Q: The target is an outer membrane protein beta-barrel domain-containing protein from Vibrionaceae.

Target sequence: MRVSKMKKLHLVLAIATLFSANTFANNIHLSPEVKIGPYGGFGIQAGVTDALGFDAAYLSYGRTVYSSSTYDETIDSYRFGVQHMFGASQIHGLQLEVGFADYDGKKTSKSETTKERALGSSIGASYVFQATDQLGLRAGVDLNYFPMSDTYIPYDLATNFNLGMTFTF

Starting minibinder: SALKEYLEEAKKILIPFFEEMISYAENADMVIPKAMVDSMKYVLKKLKEDLSLEEDIFIVATGYALTLVYNNYYYYAKREKEDAEN

Computed backbone of the complex, before any changes:
Amino acid sequence: MRVSKMKKLHLVLAIATLFSANTFANNIHLSPEVKIGPYGGFGIQAGVTDALGFDAAYLSYGRTVYSSSTYDETIDSYRFGVQHMFGASQIHGLQLEVGFADYDGKKTSKSETTKERALGSSIGASYVFQATDQLGLRAGVDLNYFPMSDTYIPYDLATNFNLGMTFTF
Amino acid sequence: SALKEYLEEAKKILIPFFEEMISYAENADMVIPKAMVDSMKYVLKKLKEDLSLEEDIFIVATGYALTLVYNNYYYYAKREKEDAEN
Repeated sequence: MRVSKMKKLHLVLAIATLFSANTFANNIHLSPEVKIGPYGGFGIQAGVTDALGFDAAYLSYGRTVYSSSTYDETIDSYRFGVQHMFGASQIHGLQLEVGFADYDGKKTSKSETTKERALGSSIGASYVFQATDQLGLRAGVDLNYFPMSDTYIPYDLATNFNLGMTFTF
Repeated sequence: SALKEYLEEAKKILIPFFEEMISYAENADMVIPKAMVDSMKYVLKKLKEDLSLEEDIFIVATGYALTLVYNNYYYYAKREKEDAEN
């Protein structure tokens, strides 16, 4: 399956979710983030509040890139996640996400270029501080697992921090 | 309590590891961002302080998270060094 077809499907599903939620008292969860690590980049969560017994349930997309004189590597992540807020105050919470990651790497050494592509698993965890009823701040980590023989990653785990904001409307 | 004992044992592991991470990062500045090194120094300071139970939980959890991402920076630096030597 081509990556471009998967991106269009995810975009269509996200748009359809937003249009559906417009009829339900502003129950949308939307959360952009930056990803910080050797692989740096961005991500976004889109979903609904008060779903599946959690304070939010959402789909997550992320992209990180590593670039050096020898390596050009990209990891795309596609996860399902939930958010739970603790206690009566609802100030502190946790997000947990699971899904998969798509690695695309190029290595150029001594005028030779080789490529690797792999599908791996992806999980994420974040702490949420709910600053207002509509705005949360989050910080977390991603863990992406790939077979080492199928990538140029020097370990079977690729990690990054996430810093983001959650909007509820 | 068992949780308090666990956190104290975690600090015994994290403190020397953070000291090593910071020392390596300062000798290889071009690989590890200054903001990350500064964050590690802040967490190291907090790991050595006498904190409340809730603060200890947060600081130890943050320490493990920094370790995960720092290990990635370390392995990528090692990969670049090994490729340059070959």

A: All structures and binding changes here are computed predictions, not lab measurements.

Q: What does Y76W do to the binder?

A: It comes out behind in the prediction. Binder Y76 sits among target P38, Y39, Y66 and P154 and hydrogen-bonds to Y39. The variant cannot be placed reliably on the target, perhaps because tryptophan is too bulky for that space.

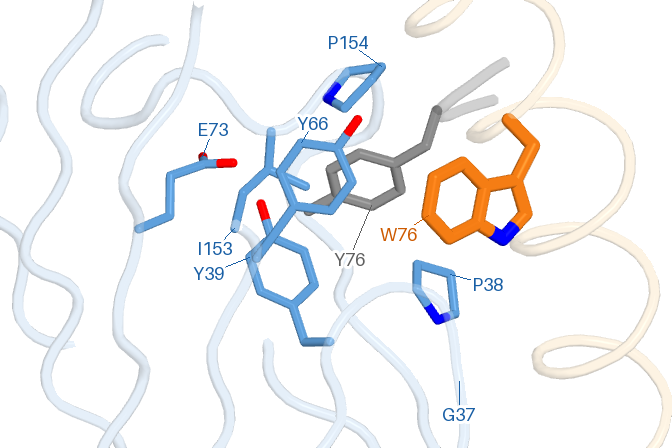
Y76W near target P38, Y39, Y66 and P154, with the old side chain gray, the new one orange and target residues blue. Here and below, any dashes link polar atoms that lie close in one sampled model; only those that persist from model to model count as bonds in the text.

Q: And L66W?

A: The modelled interaction gets much weaker. Binder L66 rests against target F161, and with tryptophan no dependable complex emerges. The double ring may not fit there.

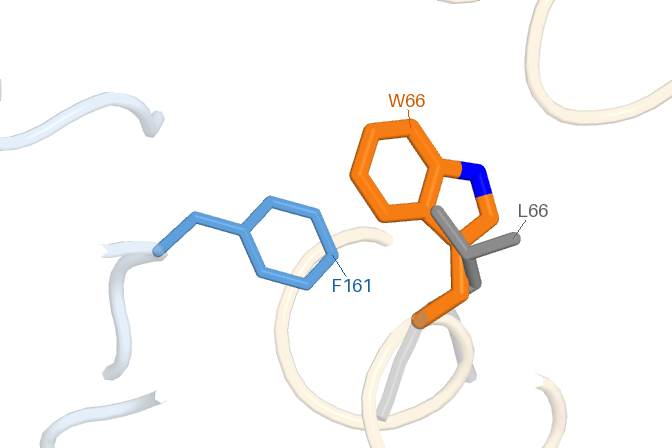
L66W beside target F161, with the variant overlaid on the earlier pose.

Q: How does N72H/E80Y/D83T fare?

A: It is far inferior by the score, and its placement is uncertain. All three original residues make hydrogen bonds: binder N72 to the backbone of target L157 and T159, E80 to target Y66 and S68, and D83 to target Y71. No one mutation can be blamed.

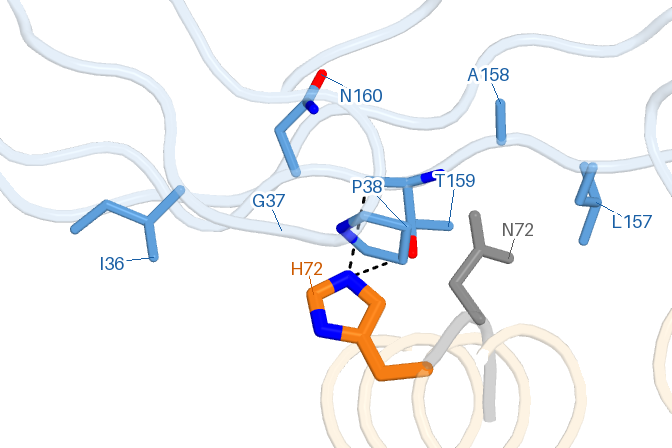
N72H near target P38, L157, A158 and T159.

Q: What about E80L alone?

A: It is expected to reduce affinity sharply, and no clear binding mode appears. Leucine cannot make glutamate's hydrogen bonds to target Y66 and S68, which suggests that they matter.

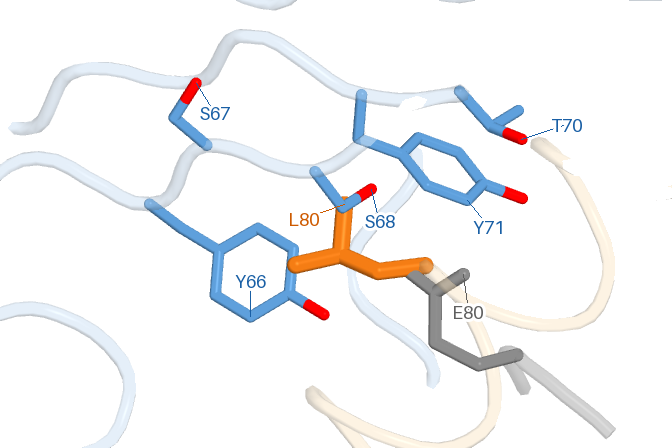
E80L overlaid on the earlier pose, near target Y66, S68 and Y71.

Q: What happens with Y73S?

A: The modelled interaction gets weaker. Binder Y73 lies against target loop residues G37 and P38 and hydrogen-bonds to the G37 backbone. Serine is probably too short to do the same, though the variant's contacts are unresolved.

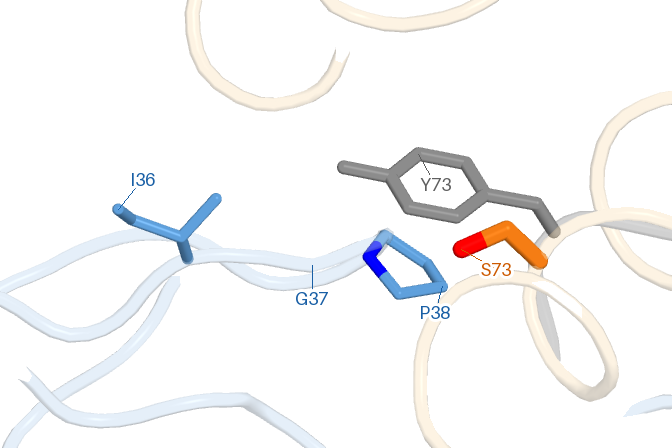
Y73S beside target I36, G37 and P38.

Q: And A65F/Y76F/R79K?

A: This comes out far behind in the prediction, with no trustworthy placement. Binder A65 only grazes target V141 and F161, while Y76F removes the hydroxyl available to target Y39. Binder R79 touches target Y71 and P154, forms a salt bridge with target E73 and hydrogen-bonds to the target Y152 backbone. Lysine keeps the charge but may not serve all those partners; the three effects cannot be separated.

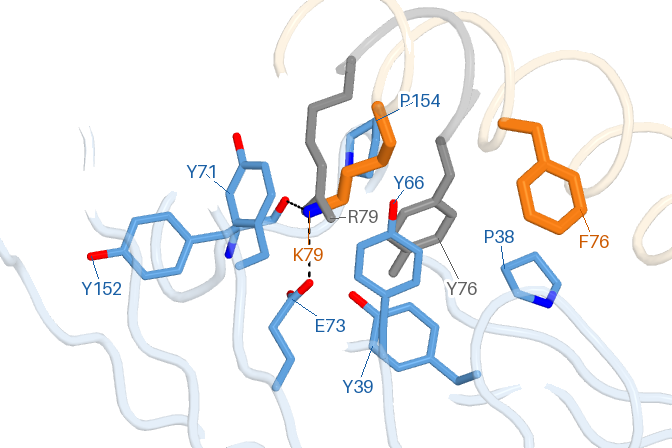
R79K and Y76F among target Y39, Y71, E73, Y152 and P154.

Q: What does L66F do?

A: It is expected to enhance affinity greatly, giving a new best design so far. Like leucine, binder F66 contacts target F161, and now binder A65 settles against target V141 and binder L68 against target L143. A single aromatic ring plausibly offers F161 more surface than leucine without tryptophan's bulk.

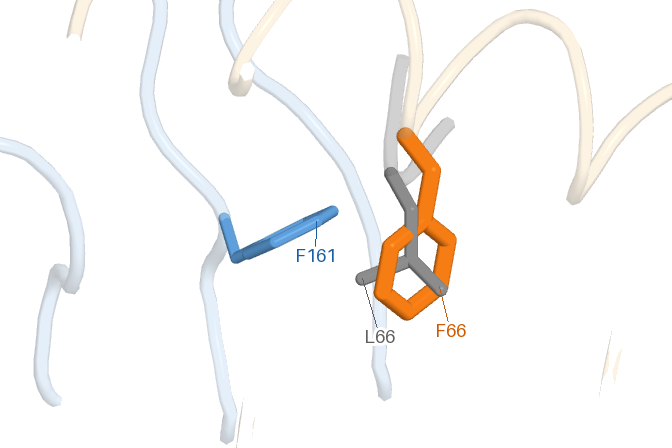
L66F beside target F161.

Q: What if Y75Q is added to that?

A: The variant is superior by the score, so Q75 is carried forward with F66. Both tyrosine and glutamine touch target P154 and Y155, and the contacts do not explain the gain.

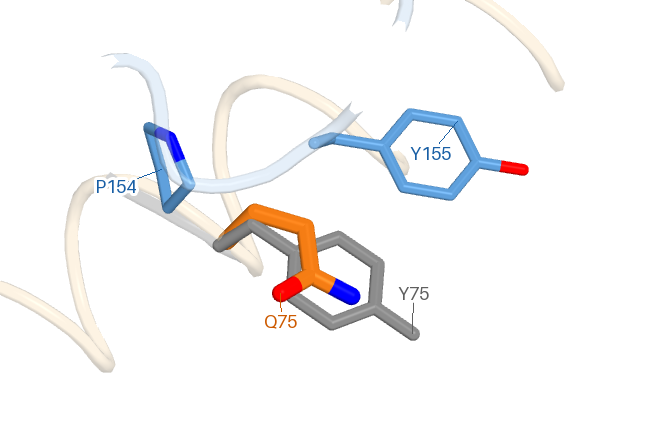
Y75Q beside target P154 and Y155.

Q: How about F58I/F66I/Y76W?

A: The modelled interaction gets far weaker, and the binder has no well-defined position. It gives up the rings facing target Y127 and F161, from binder F58 and F66 respectively, and takes on a tryptophan that was unfavorable alone. Any of these could contribute.

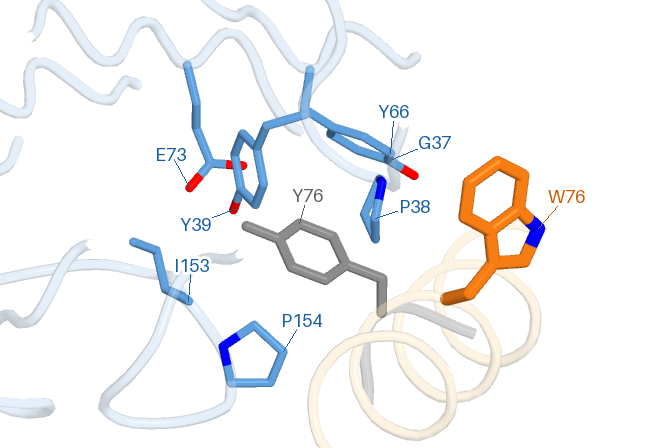
Y76W among target P38, Y39, Y66, I153 and P154.

Q: And N72D?

A: It comes out about level in the prediction and is not kept. Binder N72 hydrogen-bonds to target Y39 and the backbone of L157 and T159. Aspartate retains the T159 backbone bond and adds another to that residue, which may offset losing the other two, along with its contact with target A158 and binder Y76's with target I153.

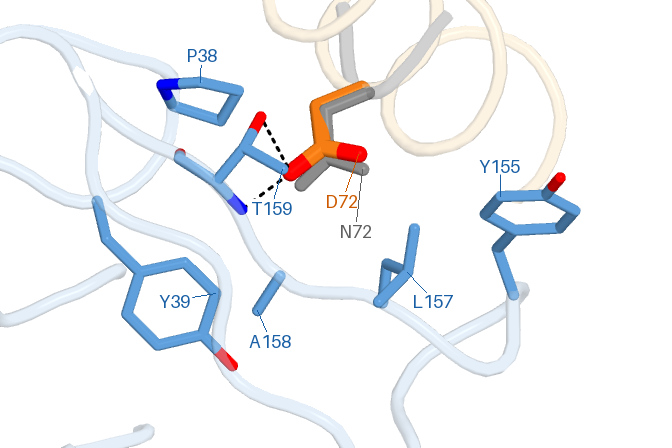
N72D near target P38, Y39, L157 and T159.

Q: What comes of V69Y/Q75L/R79Y?

A: A large reduction in affinity is expected, and the complex is too uncertain to read. Binder V69 normally nestles against target N160 and F161, and Q75 against target P154 and Y155. Crowding at binder position 69 or losing R79's salt bridge to target E73 could be responsible, but neither is isolated.

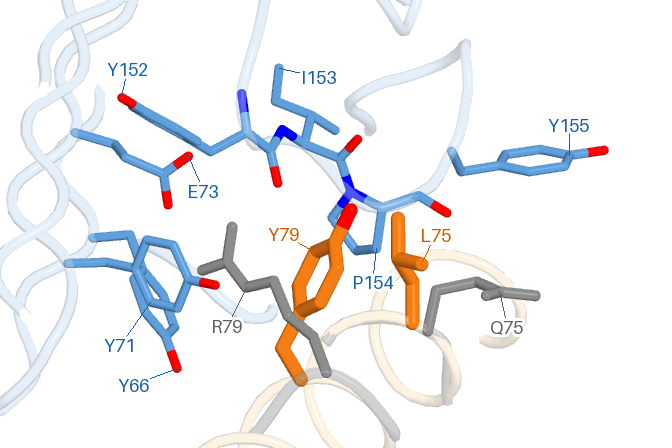
R79Y and Q75L overlaid on the earlier pose, near target Y71, E73, P154 and Y155.

Q: How does A65I compare?

A: It is inferior by the score to the best design so far. Isoleucine reaches target F161 as well as V141, and binder N72 and E80 gain contacts. However, binder F58, V69 and Q75 lose touch with target Y127, N160 and Y155 respectively. The larger side chain may nudge the helix out of place.

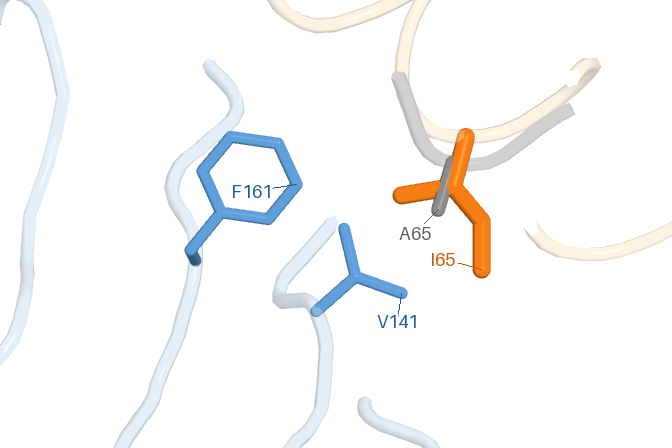
A65I beside target V141 and F161.

Q: What about Y76F on its own?

A: The modelled interaction is essentially unchanged, and tyrosine stays. Phenylalanine still meets target P38, Y39, Y66 and P154, losing only I153. The hydroxyl, which makes no hydrogen bond to the target in the best design so far, seems dispensable.

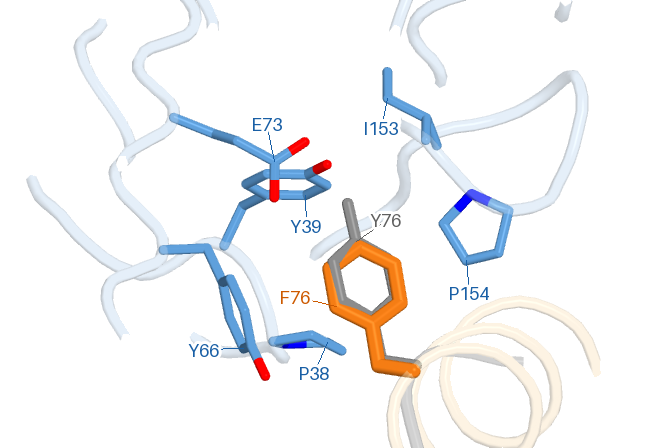
Y76F among target P38, Y39, Y66, I153 and P154.

Q: And F58I/Y73T/R79M?

A: It falls far behind in the prediction, without a convincing bound arrangement. The mutations remove the ring against target Y127, the tyrosine bonded to target G37 and the charge paired with target E73. Their individual costs are unknown.

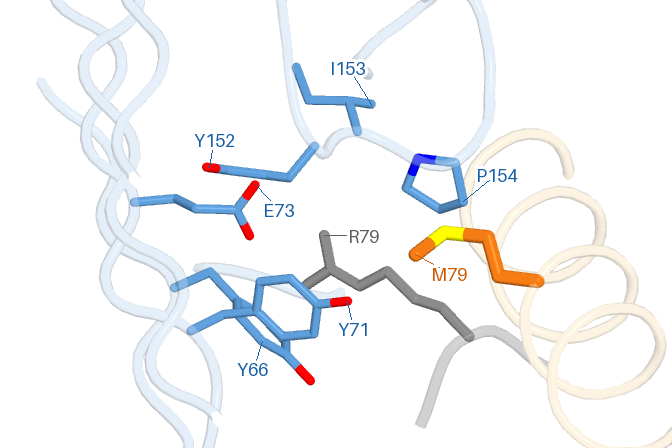
R79M overlaid on the earlier pose, near target Y71, E73, Y152 and P154.

Q: What does V37L/Y76I/D83A give?

A: It comes out ahead in the prediction and becomes the best design so far. Binder I76 still contacts target P38, Y39, Y66 and P154, so a ring appears unnecessary there. Binder A83 touches target T70 in place of aspartate's hydrogen bond to target Y71, while binder position 37 has no consistent target contact before or after.

Elsewhere, binder N72 trades packing against target T159 for another hydrogen bond to it, and binder E80 gains contact with target Y71; binder L68 and Q75 lose target L143 and Y155 respectively. The credit belongs to the three mutations together.

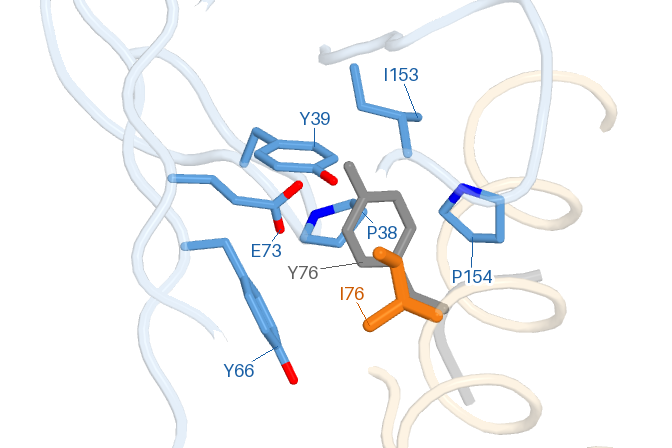
Y76I among target P38, Y39, Y66 and P154.

Q: How does F58L/N72V/R79N do?

A: It is much inferior by the score, and the binder sits differently. Its residue 58 moves from target Y127 to H84 and L96. Binder V72 merely brushes target L157 and T159, where asparagine made hydrogen bonds, and N79 holds none of arginine's contacts. Losing those polar anchors may let the binder shift.

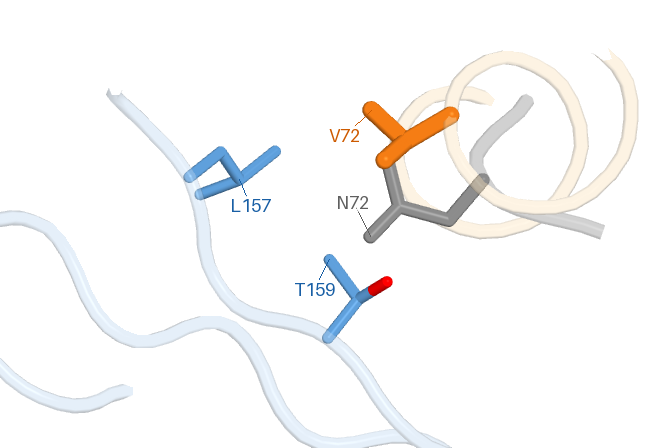
N72V near target L157 and T159, with the old binder overlaid on the new pose.

Q: And Y73H/Q75Y/A83V?

A: This is expected to reduce affinity substantially. Binder H73 still lies against target G37 and P38 but lacks the backbone hydrogen bond. Binder Y75 regains target Y155 while undoing a favorable mutation, and V83 keeps the contact with target T70. Binder A65, V69 and E80 lose packing against target V141, T159 and Y71 respectively. No single cause can be assigned.

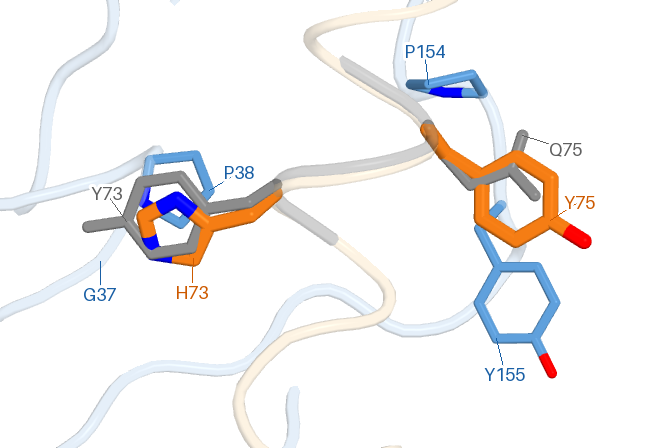
Y73H and Q75Y near target G37, P38, P154 and Y155.

Q: Which design ranks highest overall?

A: The one carrying V37L/L66F/Y75Q/Y76I/D83A, which is far ahead of the start in the prediction and has a confidently modelled interface.

Its sequence: SALKEYLEEAKKILIPFFEEMISYAENADMVIPKAMLDSMKYVLKKLKEDLSLEEDIFIVATGYAFTLVYNNYYQIAKREKEAAEN

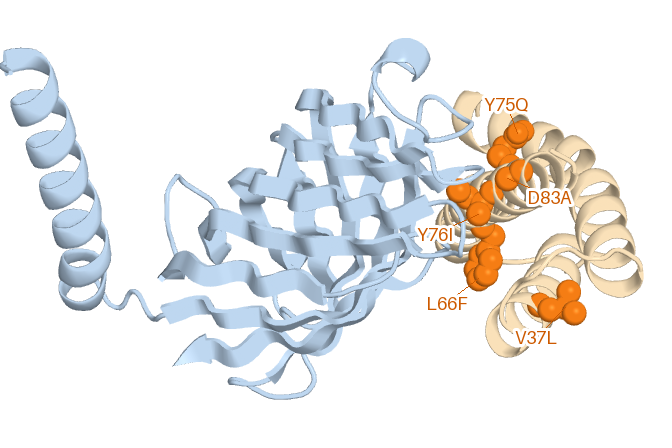
The whole final complex, with the target pale blue, the binder pale orange and side chains that differ from the start as orange spheres.

Q: What does this target want from a binder?

A: The predictions favor a helix, here the binder's third, that combines nonpolar packing with polar anchors. Around target F161 they favor phenylalanine at binder position 66, the clearest single gain, alongside binder M36 and V69. A small A65 suits target V141, and binder F58 covers target Y127. Binder position 76 accepts isoleucine, phenylalanine or tyrosine, and glutamine is preferred over tyrosine at 75.

The favored anchors are binder N72, or the similarly shaped aspartate, against target T159; Y73 reaching the target G37 backbone; R79 paired with target E73; and E80 bonded to target Y66 and S68. Support for binder F58, V69 and R79 is less direct, since they change only in combinations.

In the binder, the predictions argue against tryptophan at 66 or 76, isoleucine at 65, serine at 73 and leucine at 80, suggesting that both excess bulk and lost hydrogen-bonding groups at the anchors are best avoided.